# Changes at the interface of an antibody Fv with RusA

The target was the crossover junction endodeoxyribonuclease RusA from Aquificaceae.

Target sequence: MISEMEEIELYLSKLPVPKSNRYIRPKGGKVFKPPRVTNWEARAIWELREQFKGDAIDYEISVDITLILPNRRKRDIDNMLKSLWDVMEKAGVIKNDNLIFEVHTVKKIEKGKEGVIIKIRPFQSP

Starting Fv, numbered sequentially along each chain: VH: EVKLVESGEGLVKPGGSLKLSCAASGFTYTLPSESWVRQTPEKRLDWVAYIQQSISGKYYADTVKGRFTISRDNARNTLYLQMSSLKSEDTAMYYCTRREPPFGEHPKKVWGTGTTVTVSS VL: DIVMTQSQKFMSTSVGDRVSVTCKASQNVILLVAWYQQKSGQSPKVVIYSAILRSSGVPDRFTGSGSGTDFTLTISNVQSEDLAEYFCHQMGTSPDTFGGGTKLEIK

A model of the two together, with the target as the first chain:
Amino acid sequence: MISEMEEIELYLSKLPVPKSNRYIRPKGGKVFKPPRVTNWEARAIWELREQFKGDAIDYEISVDITLILPNRRKRDIDNMLKSLWDVMEKAGVIKNDNLIFEVHTVKKIEKGKEGVIIKIRPFQSP
Amino acid sequence: EVKLVESGEGLVKPGGSLKLSCAASGFTYTLPSESWVRQTPEKRLDWVAYIQQSISGKYYADTVKGRFTISRDNARNTLYLQMSSLKSEDTAMYYCTRREPPFGEHPKKVWGTGTTVTVSS
Amino acid sequence: DIVMTQSQKFMSTSVGDRVSVTCKASQNVILLVAWYQQKSGQSPKVVIYSAILRSSGVPDRFTGSGSGTDFTLTISNVQSEDLAEYFCHQMGTSPDTFGGGTKLEIK
């Protein structure tokens, strides 16, 4: 029995902006994000909400991520994934990223294109 | 360029049934989401129904729940809205919408041209 | 259901002016609001999405602001082609809901 009807496929039009490199050190206690980070988050949350209308996933999941890269410039997978998990939670796709039990991520170079393909299915213990 | 054309317009008495179709033409991709939105004669926009590709992926406004069914035929690239137990409040221009593929430019939400449903005695 | 309230049904302005259309959500919808422009005889078109982002091809004179419950579409340097009805739309909580519309008139 294959989980064909249980697989959720979602798309983002822009690669994640790494979250960890975007905060300004606080003076007087205020922290802010640059507009590039804020605009990417706003776009991503909107795009996810357009594609996913149900209640947030509250069960354990396996996630396949394809990162479509427009060039070979260095990009750190784990920093991009952190940003991705954050917007998936904020958009109400997943209840919490601690539900992610298995992740498979691949980079694909496609000149002049960028984006993210996200495939979600229930996690099945080995 | 993707084009959405609704059909199935009609004049129906209260309690009647009608089926709307939305045919997509042009170059399209499989999208996870499509919806029906209606605009009443008073120009109010109401979201009606939404479909995504999953077992739990059909959603309805409370005002149509139990009376309307959204479905799609992937082979024909066609979205449907089966309407039953129609009420005068269902009188509206019905639009289908589809989200374009995400790669390249910002994905565009495409709206059809609309089809009219009139429910009156 | 979340009620989206546009308190002004009609607004009158002149070419070159600055106008602001407001929308209030009955519950917090974070940034998940869009603004639609509908010209007579046409289907609605998105001008602003996610409260603050301009849709492709929309002039810089259109800006969106707000978060949570209070949202504003501002048109600076209004042009005659901006004559239209403007609707807000929330996607923060299902079902999606729309404001009642604000018709912008140029005089």

All structures and binding outcomes described here were computed, not measured.

## The heavy-chain loops and the Lys53 region

The first mutant combined heavy-chain F103Y with light-chain D96H. Phe103 had rested against target Tyr11, Ile68, Gly115 and Ile117, and Asp96 had formed a salt bridge with target Lys53. The mutant ranked lower than the starting design, which remained the running best. Tyr103 lost Gly115, and His96 made no lasting contact. The broken charge pair was a plausible cause, although a hydroxyl on a largely nonpolar patch may also have been costly.

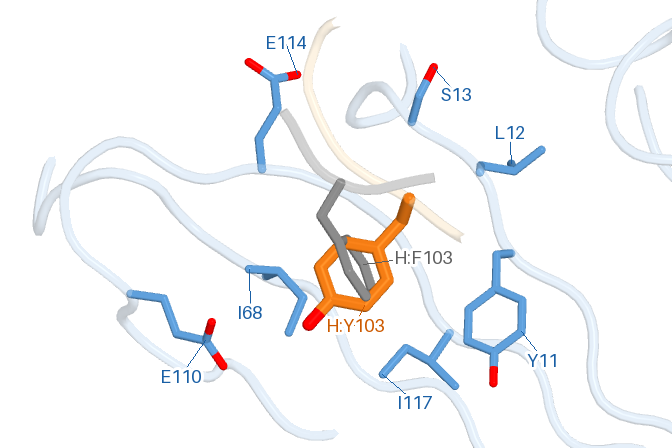
Heavy-chain F103Y near target Tyr11, Ile68 and Ile117, with the old side chain gray, the new one orange and target residues blue. The close-ups each come from a single predicted structure, whose polar contacts are dashed; the text counts only contacts that most of the models share.

The next mutant carried heavy-chain T30I, P32L and G57R. Of the original residues, only Thr30 had reached the target, grazing Tyr11. Predicted binding was essentially unchanged, and the changes were not kept. Ile30 and Leu32 made no stable contacts, while Arg57 only brushed target Ile8, Phe52 and Lys53, so these positions probably contributed little.

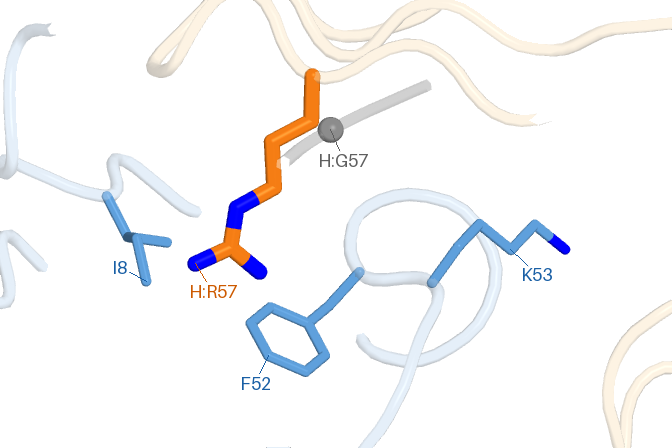
Heavy-chain G57R beside target Ile8, Phe52 and Lys53.

Heavy-chain K109R was then paired with light-chain M91D. Lys109 had scarcely reached target Glu50, whereas Met91 had lain across Trp46, Arg49 and Glu50. Computed binding went down. Both new residues formed salt bridges, Arg109 with Glu50 and Asp91 with Lys53, but Asp91 packed only against Trp46. The cost of partly burying a carboxylate may have outweighed the new charge pairs.

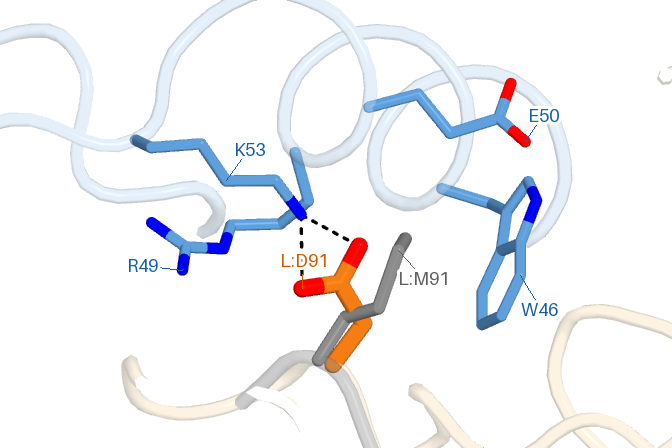
Light-chain M91D among target Trp46, Arg49, Glu50 and Lys53.

## The helix face around Trp46

Another mutant joined heavy-chain S33H to light-chain L32V. Ser33 had lightly touched target Glu50 and Gln51, and Leu32 had covered Ile45, Trp46 and Arg49. The pair was predicted to be deleterious. His33 met Gln51 and hydrogen-bonded to the target's Glu9 backbone, but Val32 lost Ile45, and heavy-chain Phe103 lost target Tyr11. Valine may have been too short to span this face of the helix.

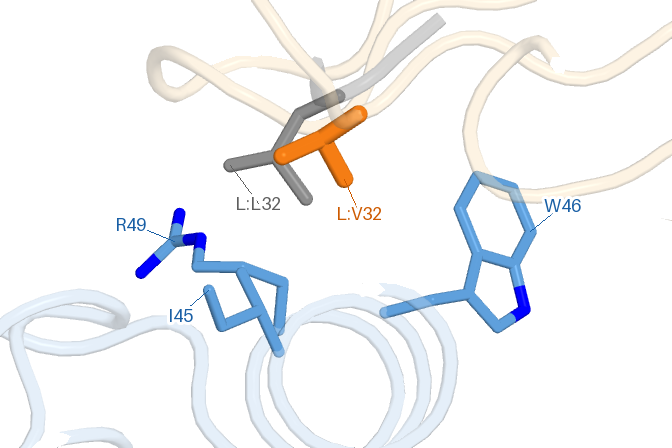
Light-chain L32V against target Ile45, Trp46 and Arg49.

Heavy-chain T30W was tested with light-chain S50M and T93Y. Thr30 and Thr93 had grazed target Tyr11 and Arg49, respectively. Ser50 had sat against Ala42 and Trp46, hydrogen-bonding to the Ala42 backbone. Predicted binding was greatly reduced. Trp30 reached Tyr11 and Ile117 and Tyr93 stayed marginal, but Met50 lost the hydrogen bond and the Fv shifted, loosening the hold of light-chain Leu32 and Leu53 on the helix. Methionine may not have fitted the space that serine had occupied.

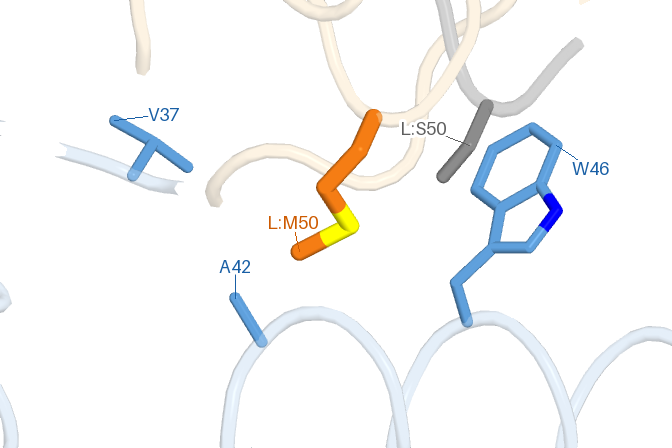
Light-chain S50M near target Val37, Ala42 and Trp46.

Heavy-chain E105W came with light-chain L32A and Y49R. Glu105 had brushed target Ser13, Leu32 had spanned Ile45, Trp46 and Arg49, and the framework residue Tyr49 had leaned on Arg43 and Trp46. This mutant ranked lower than the running best. Trp105 found no steady partner, Ala32 hardly reached Trp46, and Arg49 of the light chain sat close to target Arg43. Lost nonpolar packing and charge repulsion were both likely contributors.

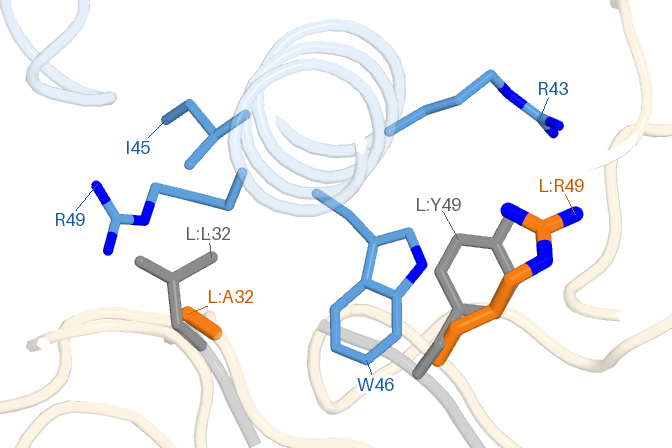
Light-chain Y49R and L32A with target Arg43, Ile45, Trp46 and Arg49.

Light-chain L32H, Y49F and S50D replaced residues that had all touched target Trp46, with Ser50 also bonding to the Ala42 backbone. Computed binding went down sharply. Phe49 preserved the tyrosine's contacts, but His32 lost Trp46 while hydrogen-bonding to target Arg49, and Asp50 lost the backbone bond. A charged aspartate cannot donate a hydrogen bond as serine does, and it probably suited these nonpolar neighbors poorly.

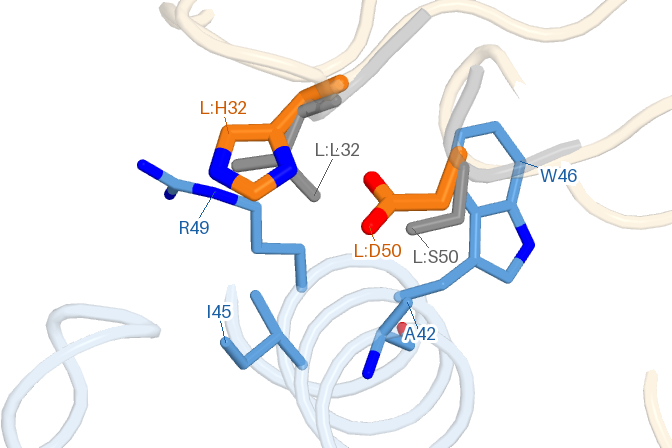
Light-chain L32H and S50D with target Ala42, Ile45, Trp46 and Arg49.

## CDR-H3, CDR-L3 and their neighbors

Heavy-chain P101L was combined with light-chain S94V. Pro101 had made no steady contact, while Ser94 had hydrogen-bonded to target Arg49 and the Lys53 backbone. Predicted binding was improved, and this mutant became the running best. Leu101 packed against target Tyr11 and Glu47, and the backbones of heavy-chain Gly104 and Glu105 gained bonds to Ser13. Val94 exchanged its hydrogen bonds for packing on Lys53. Replacing proline may have both filled a gap and let CDR-H3 settle, although neither change was tested alone.

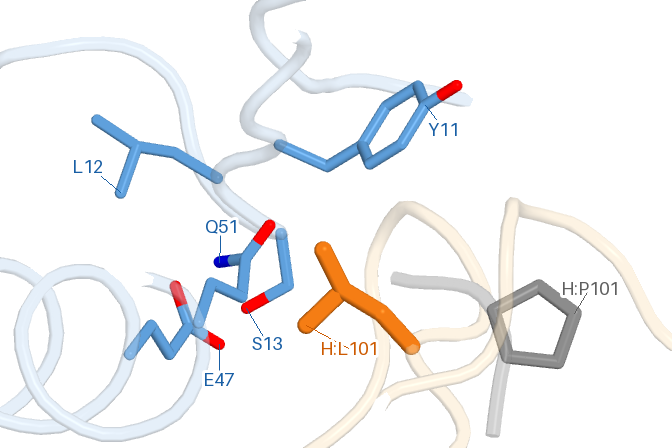
Heavy-chain P101L near target Tyr11, Ser13 and Glu47.

On this background came heavy-chain Q52N and light-chain M91S. Gln52 had touched target Gln51, and Met91 had covered Trp46, Arg49 and Glu50. The pair was predicted to be neutral and was not retained. Asn52 bonded to the Gln51 backbone, while Ser91 made only glancing contacts. Either the methionine's packing mattered little or the new bond compensated for it.

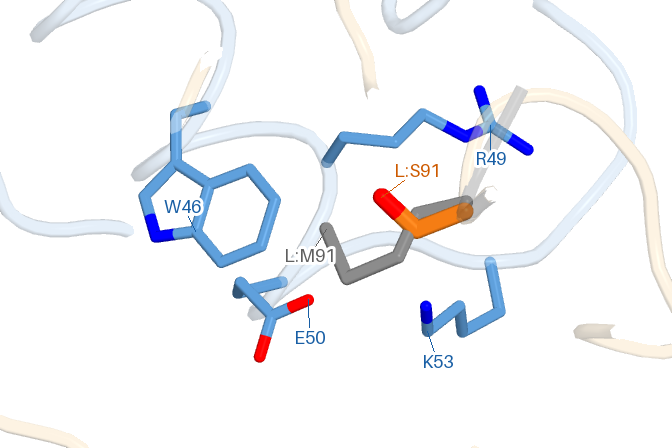
Light-chain M91S beside target Trp46, Arg49, Glu50 and Lys53.

Heavy-chain G57R and P102E were introduced with light-chain G92Y. Gly57 had lacked a stable contact, Pro102 had grazed target Ser13, and the Gly92 backbone had bonded to Arg49. The mutant ranked higher, and all three changes were carried forward. Contacts at the changed positions stayed the same, although the backbone of light-chain Met91 gained a bond to target Lys53. The contacts did not clearly explain the gain.

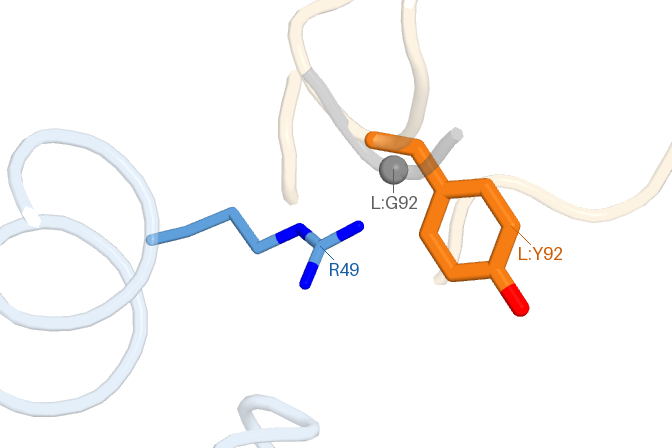
Light-chain G92Y next to target Arg49.

Heavy-chain R99N and light-chain D96E followed. In the running best, Arg99 lay against target Glu50 and Gln51, and Asp96 paired with Lys53. Computed binding stayed about level, so neither change was kept. Asn99 hydrogen-bonded to Glu50, and Glu96 preserved the salt bridge. Together with the earlier histidine mutant, this suggested that charge mattered more than length at position 96.

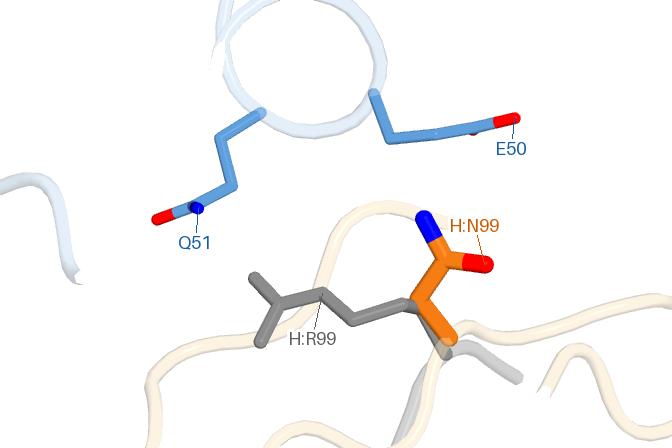
Heavy-chain R99N beside target Glu50 and Gln51.

Heavy-chain E105L was joined by light-chain L32Y and Y92W. Glu105 had bonded through its backbone to target Ser13 and Arg43, as had Tyr92 to Arg49, while Leu32 had covered Ile45, Trp46 and Arg49. Predicted binding was reduced. The backbone bonds survived and Trp92 added packing on Arg49, but Tyr32 lost that residue, and heavy-chain Phe103 lost target Tyr11. A rigid ring may have matched the helix less well than leucine.

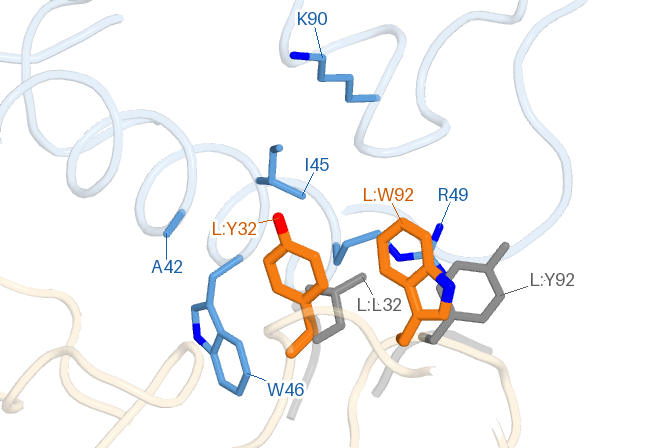
Light-chain L32Y and Y92W near target Ile45, Trp46 and Arg49.

Another mutant carried heavy-chain T30I and H106G with light-chain M91S. Thr30 now rested on target Tyr11, His106 hydrogen-bonded to Arg43, and Met91 touched Trp46, Arg49, Glu50 and Lys53. It ranked about equal to the running best, which was retained. Ile30 kept Tyr11, Gly106 made only faint contacts, and Ser91 held just its backbone bond to Lys53. The histidine and methionine side chains appeared dispensable, although new contacts elsewhere may have offset their loss.

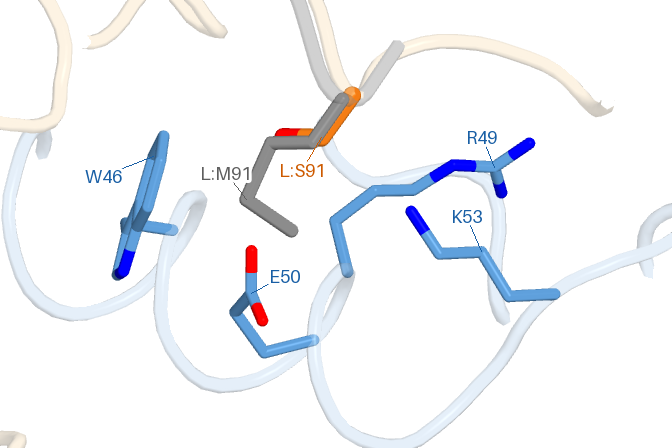
Light-chain M91S with target Trp46, Arg49, Glu50 and Lys53.

Heavy-chain L31M was paired with light-chain M91Y. Leu31 had lain against target Glu9 and Tyr11, and Met91 against Trp46, Arg49, Glu50 and Lys53. The combination was predicted to be strongly deleterious. Met31 made no lasting contact, Tyr91 lost Glu50 and Lys53, and heavy-chain Thr30 and Gln52 also lost contacts. Tyrosine may have crowded a site that tolerated serine, but the loss of Leu31 could equally have been responsible.

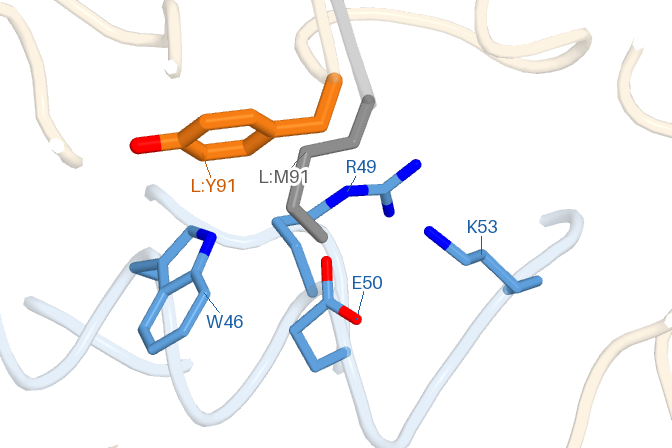
Light-chain M91Y among target Trp46, Arg49, Glu50 and Lys53.

## The whole interface

The best design carried heavy-chain G57R, P101L and P102E with light-chain G92Y and S94V, and it ranked far higher than the starting Fv.

Final sequence: VH: EVKLVESGEGLVKPGGSLKLSCAASGFTYTLPSESWVRQTPEKRLDWVAYIQQSISRKYYADTVKGRFTISRDNARNTLYLQMSSLKSEDTAMYYCTRRELEFGEHPKKVWGTGTTVTVSS VL: DIVMTQSQKFMSTSVGDRVSVTCKASQNVILLVAWYQQKSGQSPKVVIYSAILRSSGVPDRFTGSGSGTDFTLTISNVQSEDLAEYFCHQMYTVPDTFGGGTKLEIK

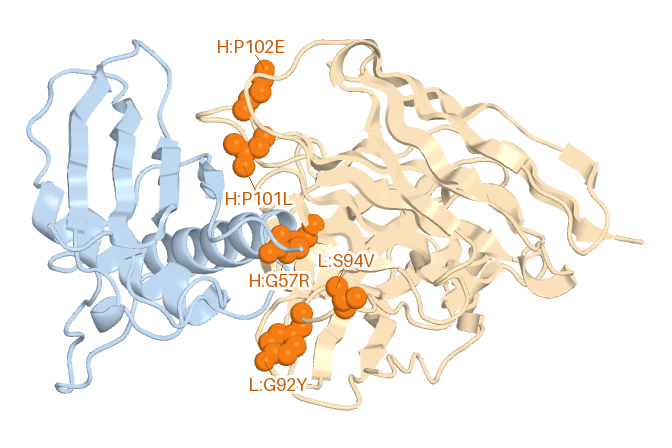
The final complex, with the target pale blue, the binder pale orange and side chains that differ from the start as orange spheres.

On the target helix around Trp46, the predictions favored a close fit from the light chain: leucine at 32, an uncharged aromatic ring at 49 and a small hydrogen-bond donor at 50. Near target Lys53, they favored an acidic residue at light-chain 96 and accepted valine at 94 and methionine or serine at 91. Around target Tyr11, they favored nonpolar packing by heavy-chain Leu31, Leu101 and Phe103, supported by backbone bonds from CDR-H3 to Ser13.

Because every mutant combined changes, these preferences remained inferences. The predictions argued against shorter or ring-bearing residues at light-chain 32, positive charge beside target Arg43, bulk or negative charge at light-chain 50 and 91, and loss of the salt bridge to target Lys53.